Client: The target is a CheW-like domain-containing protein: MTETLETILAARQAPEEDIVDVDEPVVKLVIFSLGDRDFAFLGELVREVLPGNEPVYFVPGMPSAVEGVMNVRGDIESVIRLHTLLQLKDQDDKTRHSAILLAKGKKMHSGLRVDCLLDVVDIPESQIQPPPASLPEHLNPYVTGLLQFKQRAVALLDLDKVFAAWQGGQG
The starting binder is an antibody Fv: VH: QVQLVQSGAEVKKPGASVKVSCKAFGYTFTSYNIHWVRQAPGQGLEWVGWIIPEDGETRYAQKFQGRVTMTRDTSISTAYMELSRLRSDDTAVYYCARVNDSLQLALDSWGQGTMVTVSS VL: DIQMTQSPSSVSASVGDRVTIACQASQYIWDYLNWYQQRPGKAPQLLIYAANKLHSGVPSRFSGSGSGTDFTLTINSLQPEDFATYYCQQSWSSRYTFGGGTKLEIK

Predicted starting complex, target first:
């Protein structure tokens, strides 16, 4: 017992390469703003963040949410105004610190223009709460979680549902 | 036990600036954002802005953009709000308040208020 | 900005009465709606958070309800200390906004 107890105590104090299971897994989130509201996508679905001043070429005849197309290392990517797709009524004339998120879902990929990239950060999954059950389906079909970041409310968006609502609006 | 103590009343002339302080007690200052809210005599509450004490990031109500500056000194657990180019309609009680993320981002502790009077 | 509309702007009531105060947000704010009580000459105090959760020390005669855009504060069996001004406030936006307030007066 005595010899064993000291061994047990030493083992508990030994430094180890803990994946310190501080108890819960984390997810990487890309957190951004659209006007005065903050949103996130899962970081695994955002391939790249581009500066907001990247050239985007207008394409006539596209829906109003489509800003245009851009050349990303030889590949043509559409750029969609996320605030317009989500039907947010930000009055504001464009600010200069916008960003383009190169997002890839299961059936679609596109650049998404946002007003400001806030952070790319690992968040414990336990801090993401489900949205209230009373959420009207037609108002916010894209929100899968709510969390708080730097004491600001953040809505976690389902990229595939965002893309599906875009495509479904076209029939 | 959480307490926010503000600086004393100020009387200013139009065109001047005022700087109100808010000292925090009973909690870790850098763990909670500080909001500023004002109330003109006989009127309702009006949000002015917030500051994140850890990094100094701020957000202001659009009405005050360009006239308000919020700062802090973490070594003395104190937040500041400075309002410039004062007008008579800036006469109000100015409150600081602490945000608590465990209470759905509510303002769970308020300072006693600082009366700022702007008169010629 | 998310506009918060409170009604009525004032109400007269007697001790023991039941009073309801409405608050409407111009945009969907989930349950990020807080209520504050302000007694004359005092700083506001948190009363209800998350639309319907009582802050520590708040008597059970206070209750909140609603979600999304329409919210209600209810005071059952009004007491003398409840004569104050009540404000709703949204914390969903990074820019907070308050309702215009409801002054509760003795009849």
């Amino acid at each position: 017992m005595t010899e064993t107890l000291e061994t047990i105590l030493a083992a508990r104090q030994a430094p180890e390469e803990d994946i310190v299971d501080v108890d819960e897994p984390v997810v990487k989130l890309v957190i951004f703003s659209l006007g005065d509201r903050d949103f996130a996508f899962l970081g695994e679905l955002v391939r790249e963040v581009l500066p907001g001043n990247e050239p985007v070429y207008f394409v006539p005849g596209m829906p109003s949410a489509v800003e245009g197309v851009m050349n990303v290392r030889g590949d043509i990517e559409s750029v969609i105004r996320l605030h317009t797709l989500l039907q947010l009524k930000d009055q504001d004339d464009k600010t200069r610190h916008s960003a383009i998120l190169l997002a890839k879902g299961k059936k679609m990929h596109s650049g998404l223009r946002v007003d400001c990239l806030l952070d790319v950060v690992d968040i414990p999954e336990s801090q993401i709460q489900p949205p209230p059950a009373s959420l009207p389906e037609h108002l916010n079909p894209y929100v899968t979680g709510l969390l708080q970041f730097k004491q600001r409310a953040v809505a976690l968006l389902d990229l595939d549902k965002v893309f599906a609502a875009w495509q479904g609006g076209q029939g | 036990q959480v307490q926010l103590v503000q600086s004393g009343a100020e009387v200013k002339k139009p065109g001047a600036s005022v700087k109100v302080s808010c000292k925090a007690f009973g909690y870790t200052f850098t763990s909670y954002n500080i909001h500023w809210v004002r109330q003109a005599p006989g009127q309702g509450l009006e949000w002015v802005g917030w500051i994140i004490p850890e990094d100094g990031e701020t957000r202001y109500a659009q009405k005050f953009q360009g006239r308000v500056t919020m700062t802090r000194d973490t070594s003395i657990s104190t937040a500041y709000m400075e309002l410039s180019r004062l007008r008579s309609d800036d006469t109000a009680v100015y409150y600081c308040a602490r945000v608590n993320d465990s209470l759905q981002l509510a303002l769970d502790s308020w300072g006693q208020g600082t009366m700022v009077t702007v008169s010629s | 900005d998310i506009q918060m509309t409170q009604s009525p702007s004032s109400v007269s009531a007697s001790v023991g009465d039941r009073v309801t105060i409405a608050c409407q947000a111009s945009q969907y704010i989930w349950d990020y709606l807080n209520w504050y009580q302000q007694r004359p000459g005092k700083a506001p105090q948190l009363l209800i958070y998350a639309a319907n959760k009582l802050h520590s020390g708040v008597p059970s005669r206070f209750s909140g309800s609603g979600s999304g855009t329409d919210f209600t504060l209810t005071i059952n069996s009004l007491q003398p200390e409840d004569f104050a001004t009540y404000y709703c406030q949204q914390s969903w936006s990074s820019r907070y906004t308050f309702g215009g307030g409801t002054k509760l007066e003795i009849k």
Where do they meet?

Consultant: The structures and binding effects are all computed, not measured, and may be mistaken. H: and L: mark the binder's heavy and light chains, each numbered sequentially, and target residues have no prefix.

The heavy chain surrounds K150, Q151 and R152, where a target loop runs into a strand. H:N33 hydrogen-bonds to that loop, while H:D55 and H:E57 form salt bridges with K150 and R152. The light chain lays aromatic side chains on a largely nonpolar surface that includes P132, L135, L146 and A153, and its CDR-L3 also holds D36.

Client: In CDR-L1, L:W30 rests against P131, P132, L135, N140, V143 and L146. What would you expect from L:W30->F?

Consultant: Expect stronger binding, probably. Phenylalanine keeps P132, L135 and L146. It touches less of the target, so the smaller, wholly nonpolar ring may simply fit this patch more comfortably. This becomes the working design.

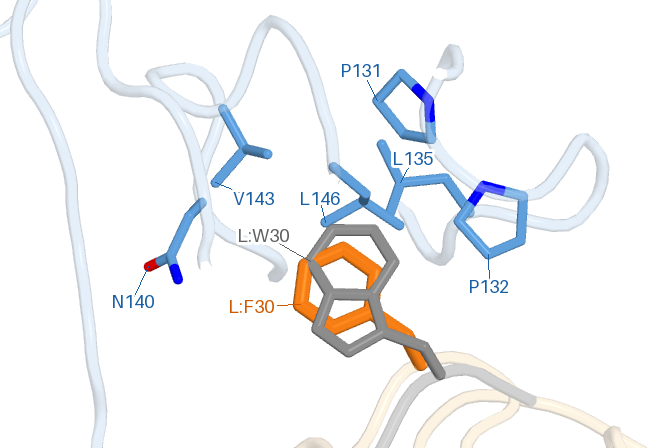
L:W30->F with P131, P132, L135, N140, V143 and L146, showing the old side chain in gray, the new in orange and target residues in blue. These views use one predicted model apiece and draw its polar contacts as dashes; the discussion ignores those that don't recur across predictions.

Client: H:D101 in CDR-H3 lies against Q151. True or false: H:D101->P changes binding very little.

Consultant: False; predicted binding improves. Proline stays against Q151, and its backbone gains a hydrogen bond to Q148. Its ring plausibly holds the loop in a shape suited to that bond. The working design now carries both replacements.

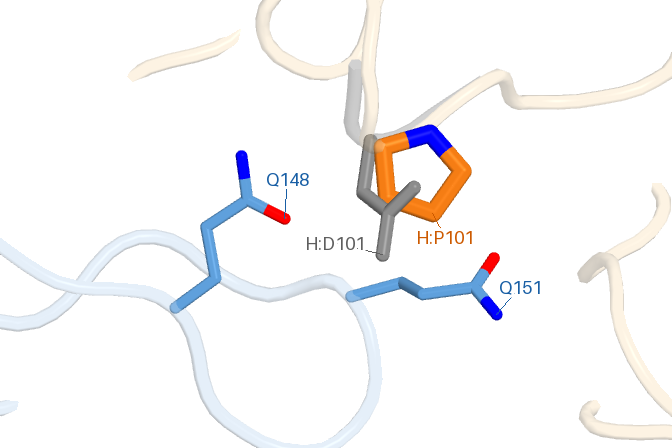
H:D101->P with Q148 and Q151, the old binder overlaid on the new pose.

Client: H:Y32 in CDR-H1 only grazes Q151. Would H:Y32->T be worth keeping?

Consultant: No, modelled binding declines. Threonine grazes Q151 too, so the contacts don't explain the loss. The tyrosine ring may support the binder's own loops.

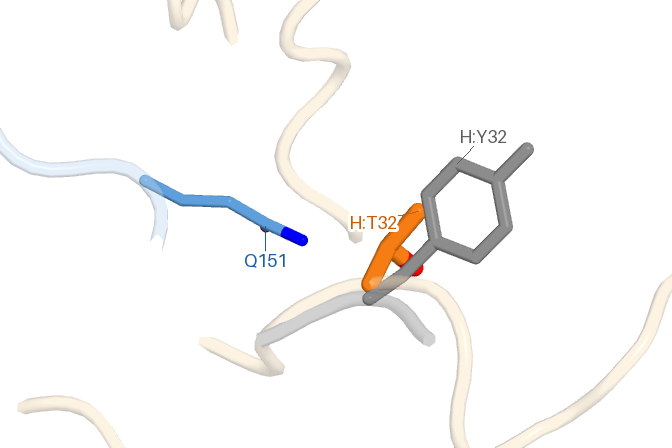
H:Y32->T beside Q151.

Client: H:P101 has that backbone bond to Q148 and leans on Q151. How does H:P101->N fare against the working design?

Consultant: It is predicted to fare far worse. Asparagine still meets Q151, and H:V99 now presses on Q151 as well, but the Q148 bond disappears. That fits the idea that proline shapes the backbone, and proline stays.

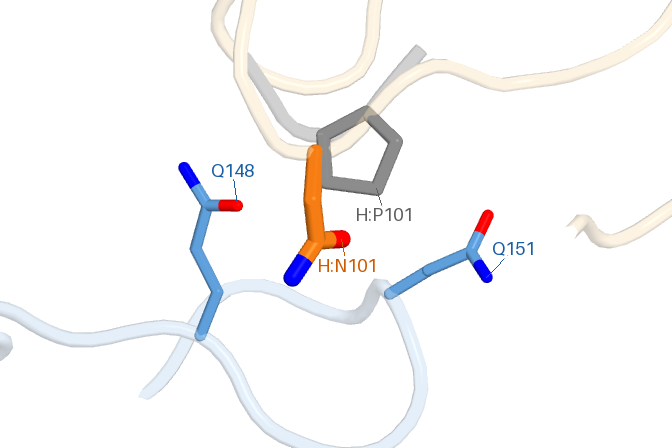
H:P101->N with Q148 and Q151.

Client: The backbone of H:S31 in CDR-H1 bonds to Q151. In CDR-L3, L:W92 covers L146, A153 and A155, and L:S94 hydrogen-bonds to the D36 backbone. Does H:S31->H/L:W92->Y/L:S94->D enhance binding?

Consultant: No, it greatly reduces predicted binding, and the design is set aside. The binder sits differently: H:H31 reaches the S126 backbone and Q127, L:Y92 has no lasting contact, and L:D94 lies against Q151. A smaller ring may cover the strands poorly, and aspartate may repel D36, but no single replacement can be blamed.

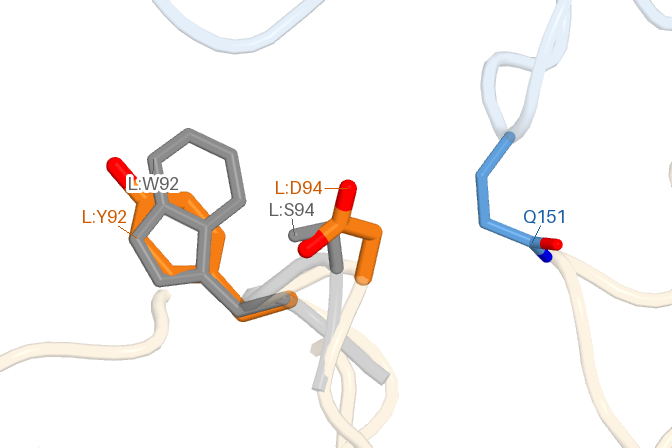
L:W92->Y/L:S94->D with Q151, the old binder overlaid on the new pose.

Client: H:T28 in CDR-H1 makes no consistent contact with the target. Would H:T28->L be expected to raise or lower binding?

Consultant: Neither; the prediction is about the same. Leucine finds no regular partner either, so its added nonpolar surface presumably goes unused. The working design keeps threonine.

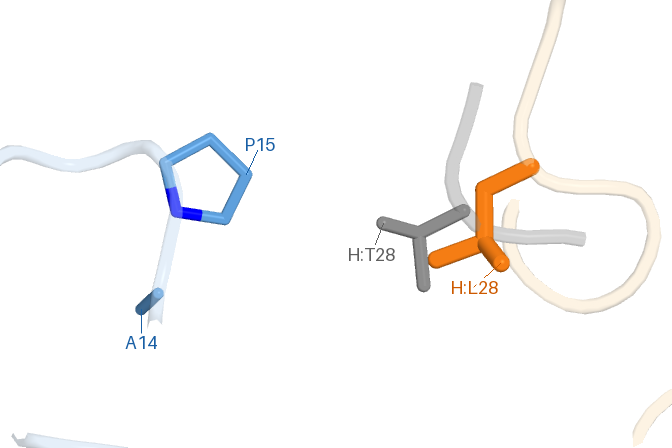
H:T28->L with A14 and P15.

Client: Back to H:S31 and its backbone bond to Q151. What would you expect from H:S31->T alone?

Consultant: Expect roughly unchanged binding. Threonine makes the same bond, and its extra methyl group seems to add nothing. It is not carried forward.

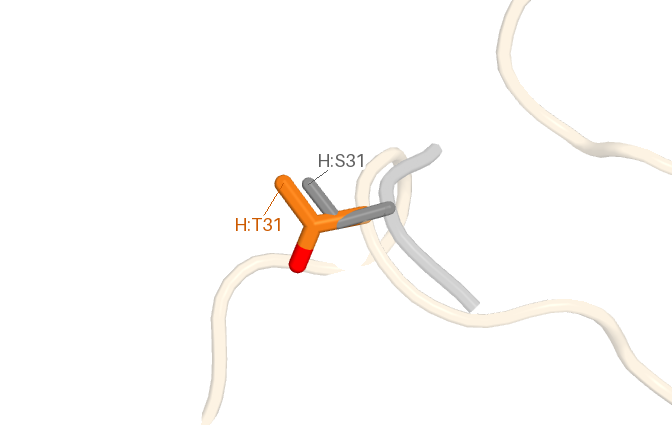
H:S31->T, with no target residue near enough to draw.

Client: True or false: H:S31->D, putting a negative charge on the residue that makes this Q151 bond, changes binding very little.

Consultant: True, as modelled. The bond persists, probably because it uses the binder's main chain and asks little of the side chain. Serine stays in the working design.

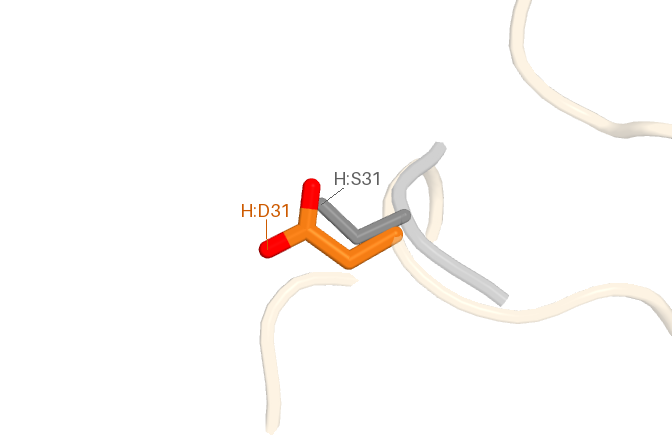
H:S31->D, with no target residue within drawing range.

Client: L:S91 in CDR-L3 just brushes A153. If L:S91->F were adopted, would it be worth keeping?

Consultant: No, computed binding declines. Phenylalanine still only brushes A153, while the binder shifts: L:W92 loses L146, and L:Y32 picks it up. The likely reading is that the bulky ring crowds its neighbours without gaining a useful contact itself.

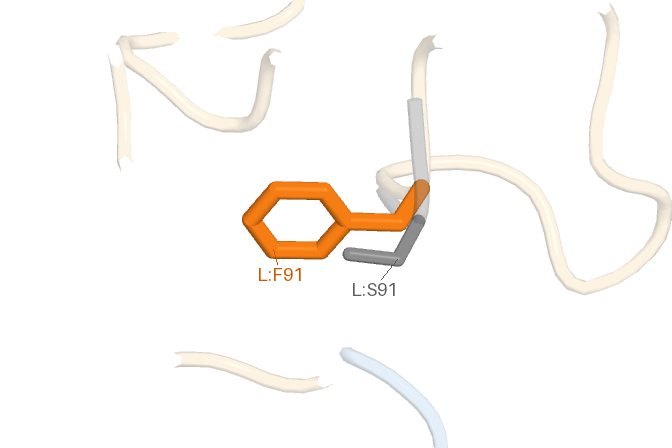
L:S91->F, with no target residue close enough to show.

Client: Returning to H:P101, which engages Q148 and Q151, could you briefly describe how H:P101->Y fares?

Consultant: It fares far worse in the predictions and is dropped. No reliable placement of the binder emerges, so there are no new contacts to interpret. Losing proline's constraint and adding bulk could both contribute.

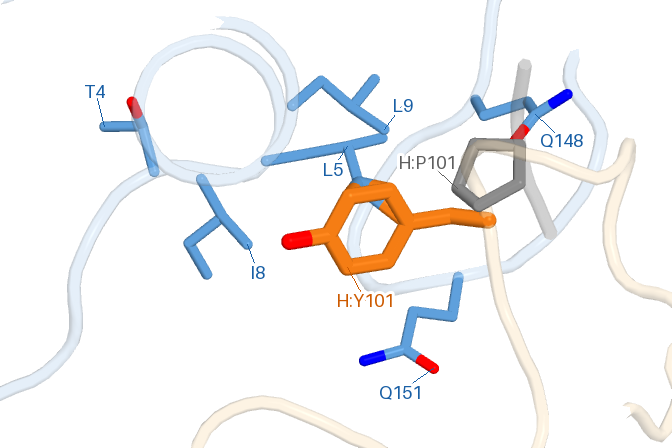
H:P101->Y with T4, L5, I8, L9, Q148 and Q151.

Client: H:Y27 in CDR-H1 has no stable contact with the target. Does H:Y27->K enhance binding?

Consultant: No, predicted binding is essentially unaltered. Lysine doesn't engage the target either, which may be why such different chemistry is tolerated. Tyrosine stays.

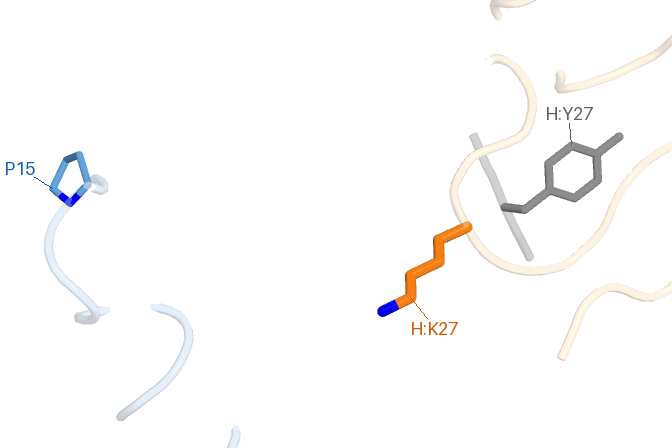
H:Y27->K with P15.

Client: H:S31 bonds to Q151 through its backbone, H:V99 in CDR-H3 skims Q151, and L:Y28 in CDR-L1 rests on L135, P136 and L139. Would H:S31->K/H:V99->L/L:Y28->G be expected to raise or lower binding?

Consultant: Raise it, most likely, according to the predictions. H:K31 keeps the backbone bond, H:L99 still skims Q151, and L:G28 makes only faint contact with E137. Nearby, L:F30 gains packing against P131 and E137, plus a backbone hydrogen bond to E137. Removing the tyrosine may let CDR-L1 settle differently, but this design alone cannot say which replacement helps. All three enter the working design.

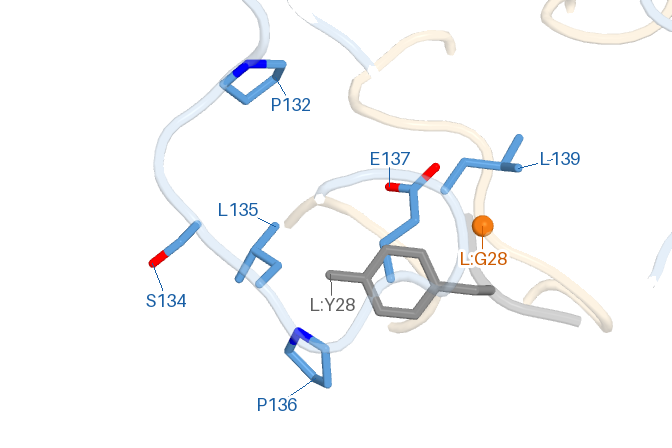
L:Y28->G with P132, S134, L135, P136, E137 and L139.

Client: With L:G28 hardly reaching E137, what would you expect from restoring the ring by L:G28->Y?

Consultant: Expect roughly unchanged binding. Tyrosine returns to L135 and L139, L:F30 loses its new contacts with P131 and E137, and L:R95 comes near the similarly charged K94. The two arrangements seem to be an even trade. That suggests the preceding gain owes more to H:S31->K, H:V99->L or both, though their contacts don't show why. The working design keeps glycine.

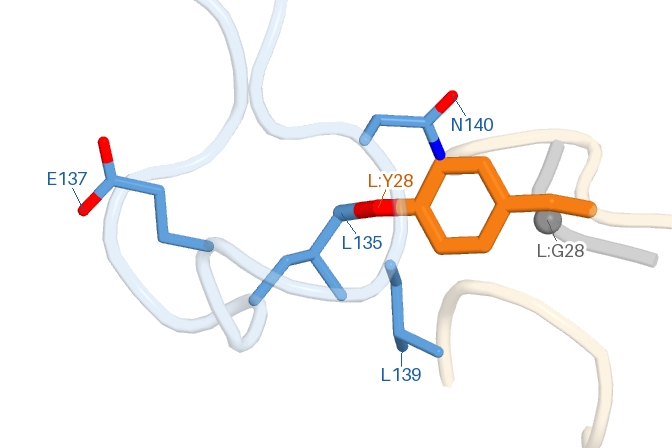
L:G28->Y with L135, E137, L139 and N140.

Client: H:P101 engages Q148 and Q151, while H:L105, also in CDR-H3, lies across Q148, Q151, R152 and A153. L:I29 in CDR-L1 lightly touches E137. True or false: H:P101->D/H:L105->I/L:I29->A changes binding very little.

Consultant: False; predicted binding deteriorates sharply, and the working design stands. The complex is too uncertain to read contacts from. Aspartate undoes the favorable proline replacement, isoleucine branches closer to the backbone than leucine, and alanine may leave CDR-L1 less supported, but their shares in the loss can't be separated.

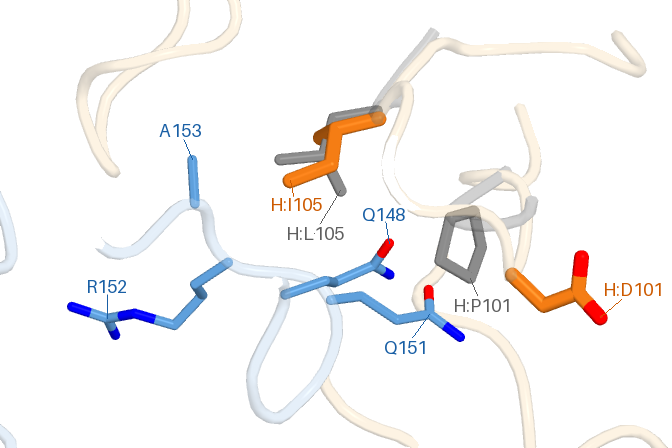
H:P101->D/H:L105->I with Q148, Q151, R152 and A153.

Client: Which design comes out best overall?

Consultant: The one carrying H:S31->K/H:V99->L/H:D101->P/L:Y28->G/L:W30->F. It is predicted to bind far better than the start, and its interface is modelled with confidence. Its sequence is: VH: QVQLVQSGAEVKKPGASVKVSCKAFGYTFTKYNIHWVRQAPGQGLEWVGWIIPEDGETRYAQKFQGRVTMTRDTSISTAYMELSRLRSDDTAVYYCARLNPSLQLALDSWGQGTMVTVSS VL: DIQMTQSPSSVSASVGDRVTIACQASQGIFDYLNWYQQRPGKAPQLLIYAANKLHSGVPSRFSGSGSGTDFTLTINSLQPEDFATYYCQQSWSSRYTFGGGTKLEIK

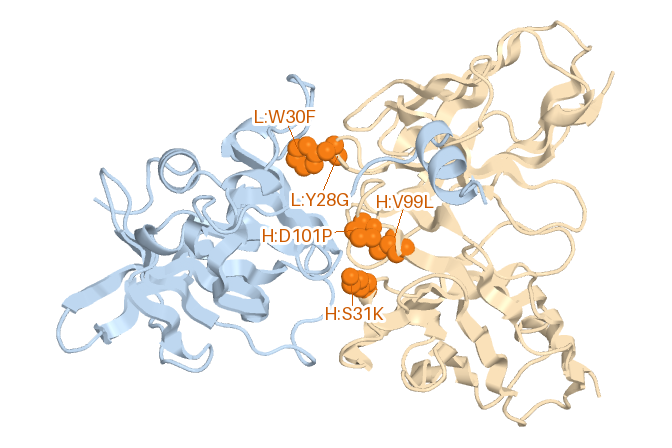
The whole final complex, with the target pale blue, the binder pale orange and side chains that differ from the start as orange spheres.

Client: So what does this target want from a binder?

Consultant: The predictions favor a close hold on the stretch from Q148 to A153. Proline at H:101 does better than aspartate, asparagine or tyrosine. Around it, H:N33 supplies hydrogen bonds, H:W50, H:I52 and H:L105 supply nonpolar packing, and the acidic H:D55 and H:E57 meet K150 and R152. Those roles come from the modelled structure, since none of these residues is varied alone.

On the light chain, the predictions favor phenylalanine over tryptophan at L:30, against P132 and L146. The best design also keeps the broad ring of L:W92 on the strands, L:S93 and L:S94 bonded to the D36 backbone, and the positive L:R95 paired with D36.

H:27, H:28 and L:28 appear tolerant, and serine, threonine and aspartate do about equally at H:31. Lysine there and leucine at H:99 are best kept as a pair, because their effects aren't separated. The predictions argue against giving up H:P101, shrinking H:Y32 to threonine, putting a bulky ring at L:91, or making the combined change H:S31->H/L:W92->Y/L:S94->D. As H:32 and L:91 suggest, a position that scarcely meets the target can still matter to predicted binding.